The target is the endoribonuclease YbeY from a Planctomycetota bacterium. The site considered here lies near its N terminus and takes in strand, helix and loop.

Target sequence: MMDVTVVCDRVPLDAEVLSRVTAAIFRGEGADPLSVSLVVVDDAHMRQVNAEHLGHDWTTDVIAFDLREDTLDEDGPECEVYVNAELAAREASSRGGEASSELLFYVVHGLLHLLGYHDGTPAERGGMHALQRRYLEAAGVIPPN

Starting minibinder: MTIFLPGAKPVPTARAARIKARRFLRENFTPEERENAIVFIKVFRDEDGELQYQIESVDVEEQ

Predicted structure:
């Protein structure tokens, strides 16, 4: 189950595409589906999340919180993912691609981190990006450049 | 299949909207149908400037 809170509606997000993408990830990774709260934000809100939870004063593309060890709310999500739709629109415009594909790229990135993937080295980052592209393609989405 | 809920009453917190959405899914769908369900919640400011959260739609897989 996923709940999507749209704080920033600048980039359209198709429920059927989102469902296909997330199902492809959990199937491909051999994982049970996670209960996800997805929050679609702008730069200002992302900067606020970074400041409040991570002690940073800048914006970014995606922030993922693993809540599985915080079991106080049995009806709560197992993870929380914030994605920056304003940044997605800028990056897509800069690259000549679709903003929706860029936003989904951030969603996949956040979910892969929650499933244990890392991107701390150039090799890991390259592998992560390749996997993100494969999951988008599996869902019928043309990935960003 | 997308089900739109234009009559859903807004609530003042994201938590309240999530609880309401989970109840709606439990009452209307089987566990298999709701496993991959996606609930869209829109956010707006009311006449008093307060944030409100409203269930907009539910997307479920056709079985």
């Amino acid at each position: 189950m996923m709940d999507v809170t749209v704080v920033c509606d600048r980039v359209p997000l198709d429920a059927e595409v989102l469902s296909r993408v997330t199902a492809a990830i959990f199937r491909g990774e051999g994982a049970d589906p996670l209960s996800v709260s997805l929050v679609v934000v702008d730069d200002a809100h992302m900067r606020q999340v970074n400041a409040e939870h991570l002690g940073h004063d800048w914006t970014t593309d995606v922030i993922a919180f693993d809540l599985r060890e915080d079991t106080l709310d049995e009806d709560g999500p197992e993870c929380e993912v914030y994605v920056n739709a304003e940044l997605a629109a800028r990056e897509a415009s800069s690259r000549g691609g679709e903003a929706s594909s860029e936003l989904l790229f951030y969603v996949v990135h956040g979910l892969l981190h929650l499933l244990g993937y890392h991107d701390g080295t150039p090799a890991e980052r390259g592998g992560m990006h390749a996997l993100q592209r494969r999951y988008l393609e599996a869902a019928g989405v043309i990935p960003p450049n | 299949m997308t089900i739109f809920l234009p009559g859903a009453k807004p609530v003042p917190t994201a938590r309240a909207a999530r609880i309401k959405a989970r109840r709606f899914l439990r009452e209307n769908f089987t566990p298999e149908e709701r496993e991959n369900a996606i609930v869209f919640i829109k956010v707006f400011r009311d006449e008093d400037g307060e944030l409100q959260y409203q269930i907009e739609s539910v997307d479920v897989e056709e079985q």

Every structure and every effect on binding described here is computed from a model of the complex, and none is measured. Each candidate is made from the best design so far, called the parent, and is compared with it. The first parent is the starting design, which the model cannot place on the target with confidence.

## Candidate 1: positions 18 and 40

The mutations are R to E at position 18, in the binder's first helix, and F to L at position 40, in its second strand. Neither original residue has dependable contacts. In the presence of this pair, predicted binding appears diminished. The pose stays uncertain, and the charge reversal cannot be separated from the loss of the aromatic ring.

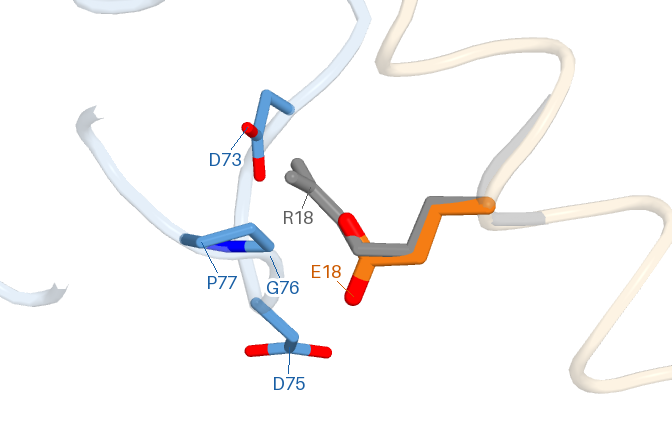
R to E at position 18 near target D73, D75, G76 and P77, with the old binder laid onto the new pose; the old side chain is gray, the new one orange and target residues blue. These views use one predicted model apiece and draw its polar contacts as dashes; the text follows the consensus of the predictions, so the two can differ.

## Candidate 2: position 38

I to A at position 38 trims a branched side chain in the second strand, as yet without known partners, to a methyl group. Think of it as a predicted downgrade to binding. Lost hydrophobic surface may be responsible, but there is no reliable pose to confirm it.

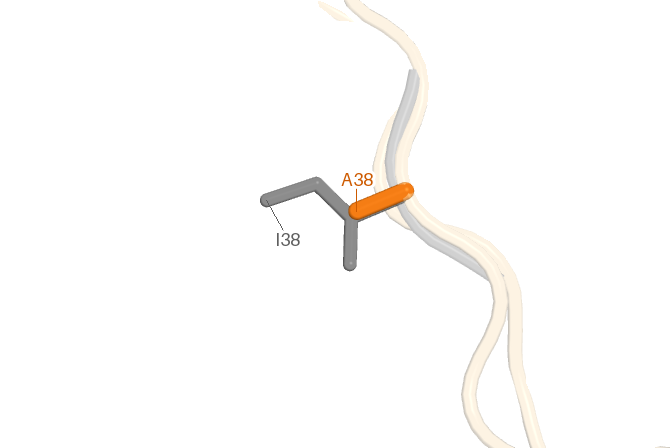
I to A at position 38, with the old binder laid onto the new pose and no target residue close enough to draw.

## Candidate 3: positions 22 and 25

R to I at position 22 and L to F at position 25 alter two first-helix residues whose contacts are unknown. Once this variant is considered, binding is expected to decrease relative to the parent. The helix loses a positive charge and gains a ring, but with the placement still doubtful, neither mutation can be singled out.

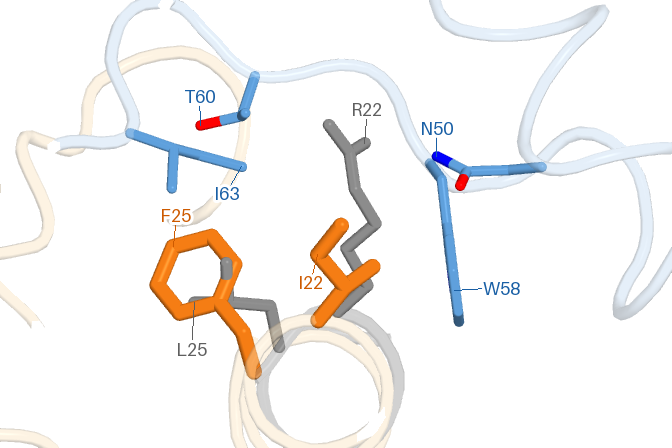
R to I at position 22 and L to F at position 25 near target N50, W58, T60 and I63, with the old binder laid onto the new pose.

## Candidate 4: positions 35 and 40

E to K at position 35 reverses a charge in a binder loop, and F to T at position 40 puts a small polar residue in the second strand. Neither original has an established partner. The thing to know about this pair is that it weakens the modelled interaction. No trustworthy pose emerges to show which mutation matters.

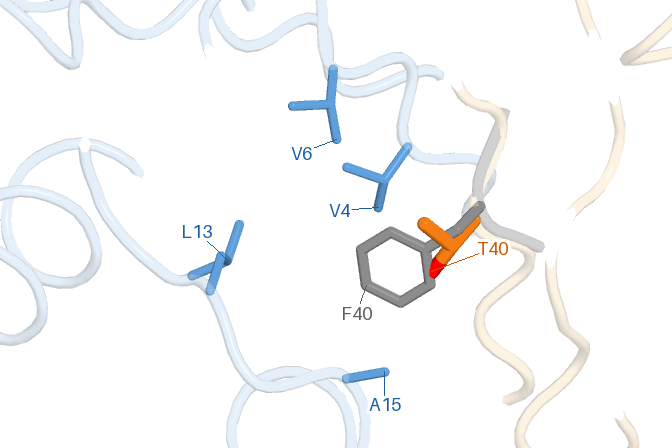
F to T at position 40, with target V4, V6, L13 and A15.

## Candidate 5: position 40

F to Y at position 40 adds a hydroxyl to a ring whose surroundings are still undefined. Once it is introduced, the predicted interaction weakens. The pose remains unresolved, so a dislike of extra bulk or polarity here is only a guess.

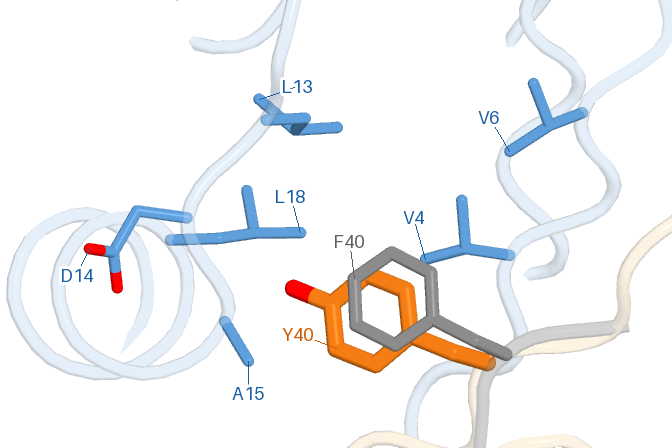
F to Y at position 40, with target V4, V6, L13, D14, A15 and L18.

## Candidate 6: position 38

I to K at position 38 replaces the strand's isoleucine, still without assigned contacts, with a long, charged side chain. In its presence, computed binding appears diminished. The binder again lacks a settled position. Together with the alanine result, this suggests that isoleucine's shape and nonpolar character are useful here.

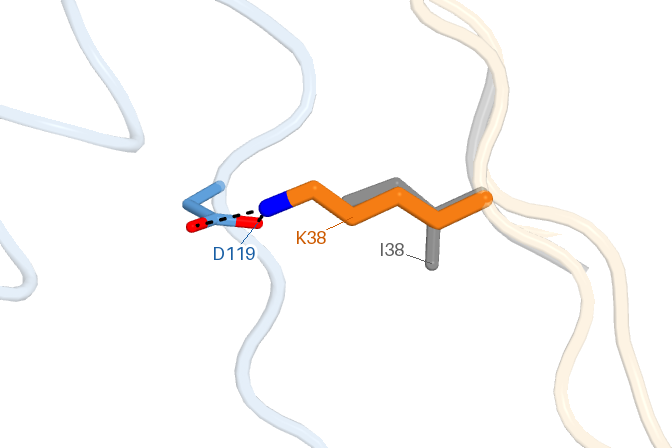
I to K at position 38 near target D119, with the old binder laid onto the new pose.

## Candidate 7: position 15

R to I at position 15 removes a positive charge from the first helix, where the arginine has no reliable partner. Think of it as a roughly neutral mutation for predicted binding, and the parent stays. With both poses uncertain, this says little about what R15 could do in a well-defined complex.

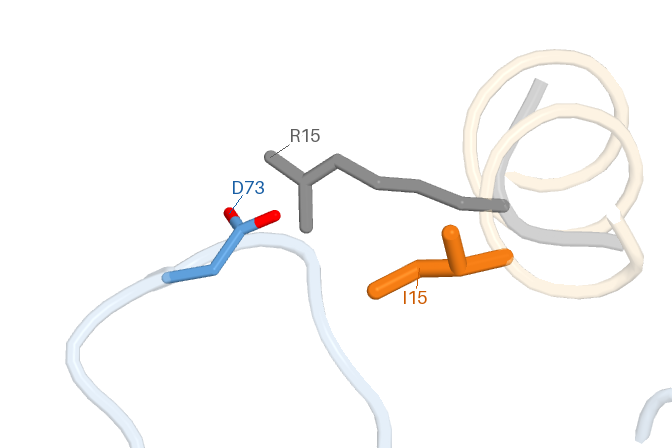
R to I at position 15, with target D73.

## Candidate 8: position 41

I to V at position 41 shortens a second-strand residue, of unknown contacts, by one carbon. Once this variant is considered, binding is expected to fall below the parent's. The model offers no firm placement, and so no structural explanation.

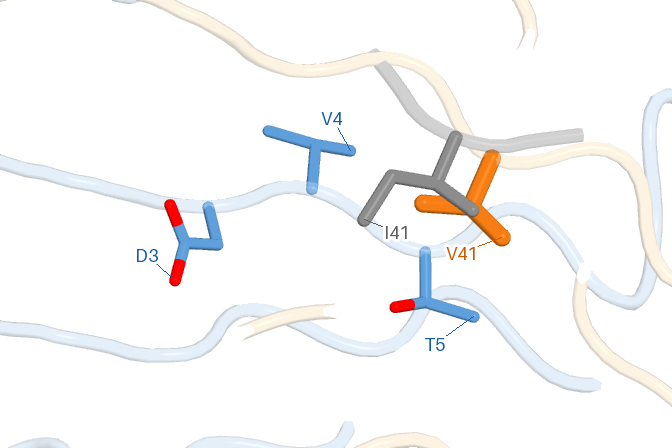
I to V at position 41, with target D3, V4 and T5.

## Candidate 9: positions 22 and 59

R to K at position 22 keeps a positive charge in the first helix, while D to N at position 59 removes a negative one from the third strand. Neither original has dependable contacts. The thing to know about this pair is that it greatly strengthens the predicted interaction, and the candidate becomes the parent.

A confident pose now appears. The binder's K22 lies against target M1, forms a salt bridge with D75 and hydrogen-bonds to the backbone of E74. Its N59 rests on target A15 and E16. Lysine plausibly suits the acidic loop, and asparagine may avoid repulsion from E16, but this candidate alone cannot divide the credit.

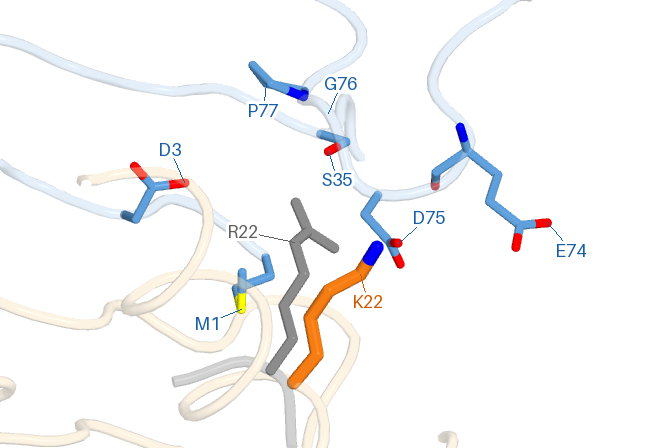
R to K at position 22, with target M1, D3, S35, E74, D75, G76 and P77.

## Candidate 10: position 53

The mutation is Y to D at position 53, in the third strand, where the tyrosine only grazes target T5. Once it is introduced, the modelled interaction weakens sharply, and the pose is no longer reliable. So light a contact hardly explains the loss. The ring may support the binder's own fold, or the new charge may be unwelcome near an acidic surface.

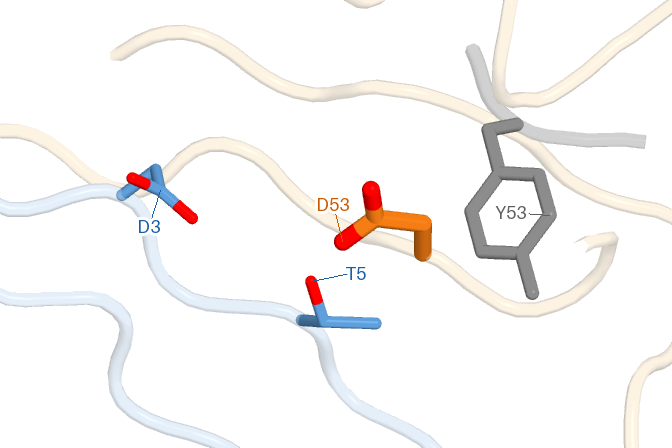
Y to D at position 53 near target D3 and T5, with the variant laid onto the parent's pose.

## Candidate 11: position 40

F to M at position 40 replaces a ring that sits against the target's hydrophobic V4, V6, L13, A15 and L18. In the presence of methionine, predicted binding appears enhanced, and this candidate becomes the parent.

M40 touches only V4 and A15, but other contacts form: binder R18 with target D3, I38 with A15, and Y53 more fully with T5. A flexible, unbranched side chain may let the surrounding interface settle closer. The residue that touches the most is not necessarily the best fit.

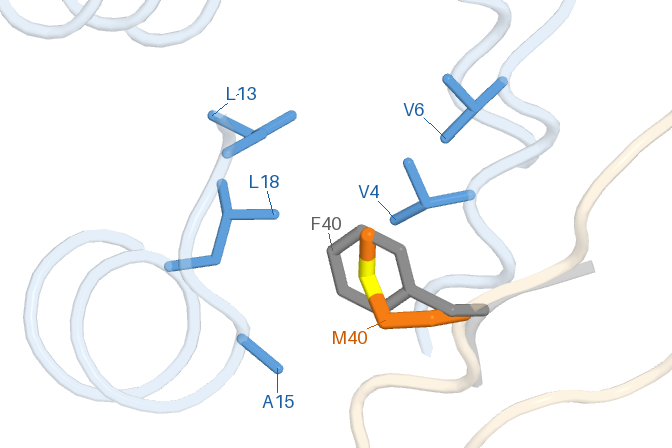
F to M at position 40, with target V4, V6, L13, A15 and L18.

## Candidate 12: position 38

I to M at position 38 changes a residue now nestled among target M2, A15, L18 and S19. Think of it as a major downgrade to predicted binding. Methionine keeps all these neighbors and adds V4, so the contacts do not account for the result. Since alanine and lysine also fare worse in the starting design, the position probably needs isoleucine's compact, branched shape, which also favors a strand.

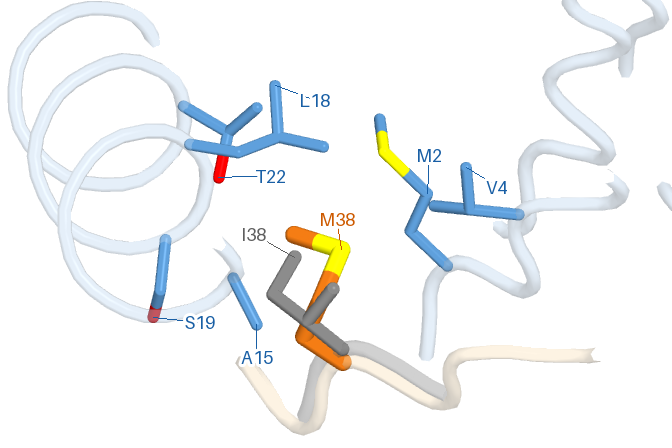
I to M at position 38, with target M2, V4, A15, L18, S19 and T22.

## Candidate 13: position 37

A to I at position 37 enlarges the loop residue just before the second strand, whose backbone hydrogen-bonds to that of target M2. Once this variant is considered, binding is expected to drop far below the parent's. The backbone bond survives, binder K22 gains a hydrogen bond to the backbone of target D75, and binder I38 loses touch with A15. These modest shifts leave the result largely unexplained, though the loop may have little room for bulk.

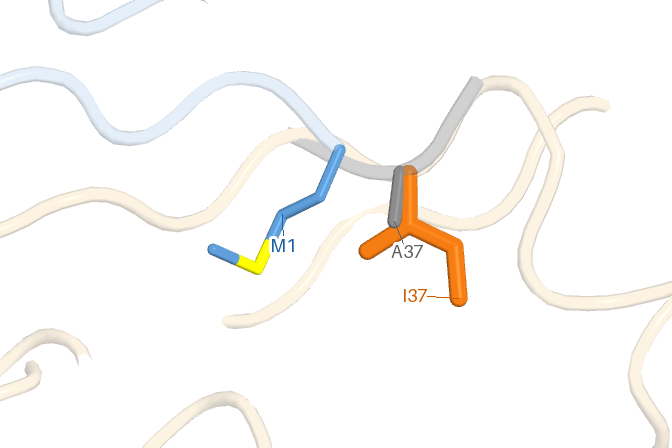
A to I at position 37, with target M1.

## Candidate 14: position 59

N to D at position 59 restores the starting residue. The parent's asparagine lies against target A15 and E16 and hydrogen-bonds to S19. The thing to know about this mutation is that it weakens the computed interaction. Aspartate keeps the contact with A15 and E16, but loses the hydrogen bond and brings a like charge close to E16. This isolates a benefit of N59, probably because its amide is neutral and can donate a hydrogen bond.

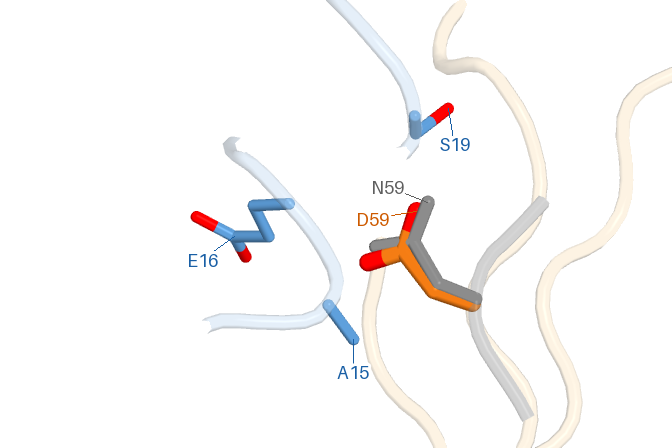
N to D at position 59, with target A15, E16 and S19.

## Candidate 15: position 35

The mutation is E to W at position 35. In the parent, this loop glutamate touches target P33 and shares a backbone hydrogen bond with M1. Once tryptophan is introduced, the predicted interaction strengthens, and the candidate becomes the parent.

W35 gives up the bond to M1 and spreads across target A23, R27 and P33. Next door, binder N36 leaves P33 and hydrogen-bonds to T22 and the backbone of S19, while binder I38 loses its contact with A15. The broad ring and the new polar bonds likely secure the loop against the target's helix.

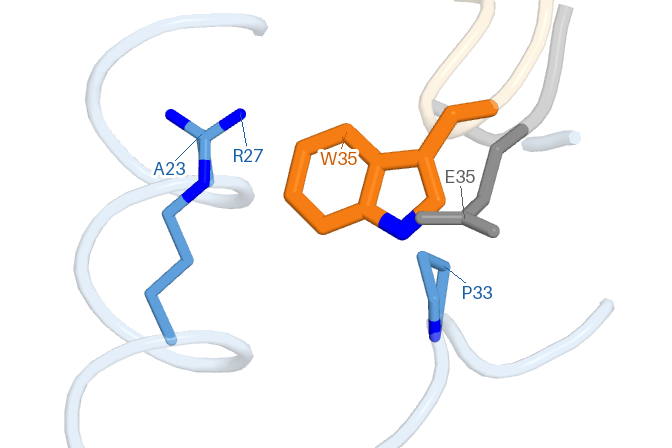
E to W at position 35, with target A23, R27 and P33.

## Candidate 16: position 39

V to L at position 39 alters a second-strand residue that touches target M1 and D3 and pairs through its backbone with M2 and V4. In the presence of leucine, modelled binding appears greatly diminished.

The backbone pairing and the D3 contact persist, but M1 is lost. Binder K22 gains a salt bridge with D3 and a hydrogen bond to the backbone of D75. Meanwhile, binder R15 loses its salt bridge with D75, R18 its contact with M1, and T2 its backbone hydrogen bond to E16. The longer side chain seems to disturb how the binder's helix meets the target.

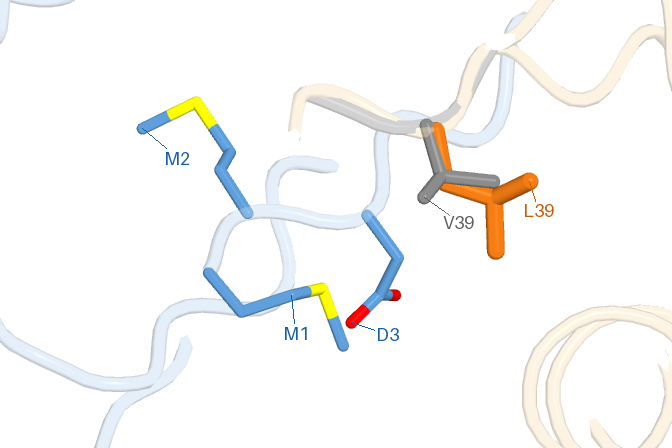
V to L at position 39, with target M1, M2 and D3.

## Candidate 17: positions 35 and 40

W to E at position 35 removes the ring lying across target A23, R27 and P33, and M to I at position 40 changes the residue touching V4 and A15. Think of the pair as a predicted downgrade to binding.

E35 returns to M1 and P33, and I40 keeps methionine's partners. Binder I38 regains A15, but N36 loses its hydrogen bonds and R18 its contact with G76. Undoing the tryptophan's earlier gain could suffice as an explanation, so the effect of I40 stays unknown.

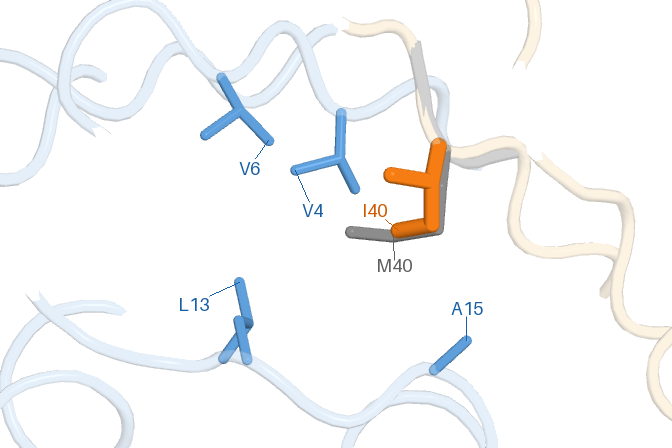
M to I at position 40, with target V4, V6, L13 and A15.

## Candidate 18: position 37

A to Q at position 37 puts a long polar side chain on the loop residue whose backbone bonds to target M2. Once this variant is considered, binding is expected to decrease steeply, and the model can no longer place the binder confidently. With isoleucine and glutamine both poorly tolerated, size is a likelier cause than polarity.

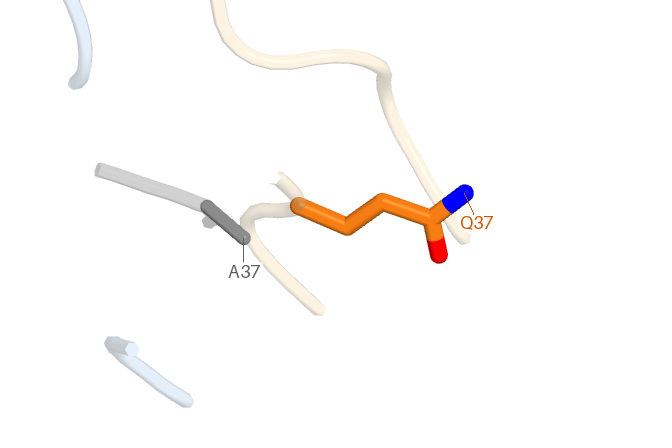
A to Q at position 37, with no target residue close enough to draw.

## What the target wants

The best design overall is candidate 15, which carries K22, W35, M40 and N59. Its interface is modelled with confidence, and its predicted binding is far better than that of the starting design.

Final sequence: MTIFLPGAKPVPTARAARIKAKRFLRENFTPEERWNAIVMIKVFRDEDGELQYQIESVNVEEQ

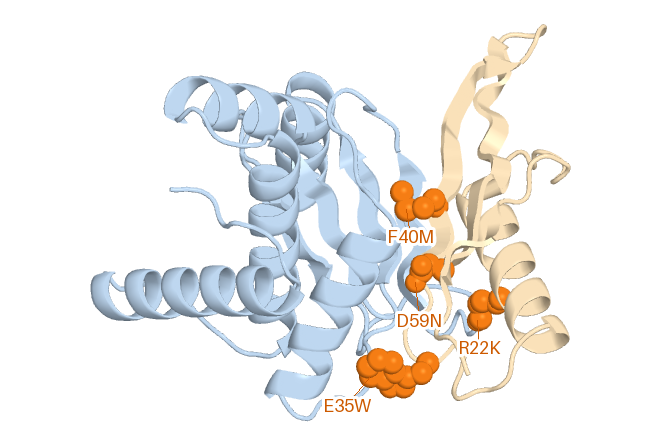
The final complex, with the target pale blue, the binder pale orange and side chains that differ from the start shown as orange spheres.

The predictions favor a binder that pairs with the target's N-terminal strand, here through backbone hydrogen bonds from binder A37, V39 and I41 to target M2, V4 and V6. Side chains along this stretch need a close fit: a small alanine at 37, branched isoleucine at 38, compact valine at 39 and flexible methionine at 40.

On one flank, the models favor positive charge facing the target's acidic residues. Binder R15 forms salt bridges with D73 and D75, R18 with D3, and K22 with D75, though their separate contributions in this pose are untested. Binder I19 rests against D75, and L25 against M1.

Along the target's helix, the predictions favor a broad aromatic at binder position 35 and a neutral hydrogen-bonding residue at 59, supported by polar bonds from N36 and T2. They also favor keeping tyrosine at 53, beside target T5. They argue against enlarging positions 37 or 39, replacing isoleucine at 38, and placing aspartate at 53 or 59.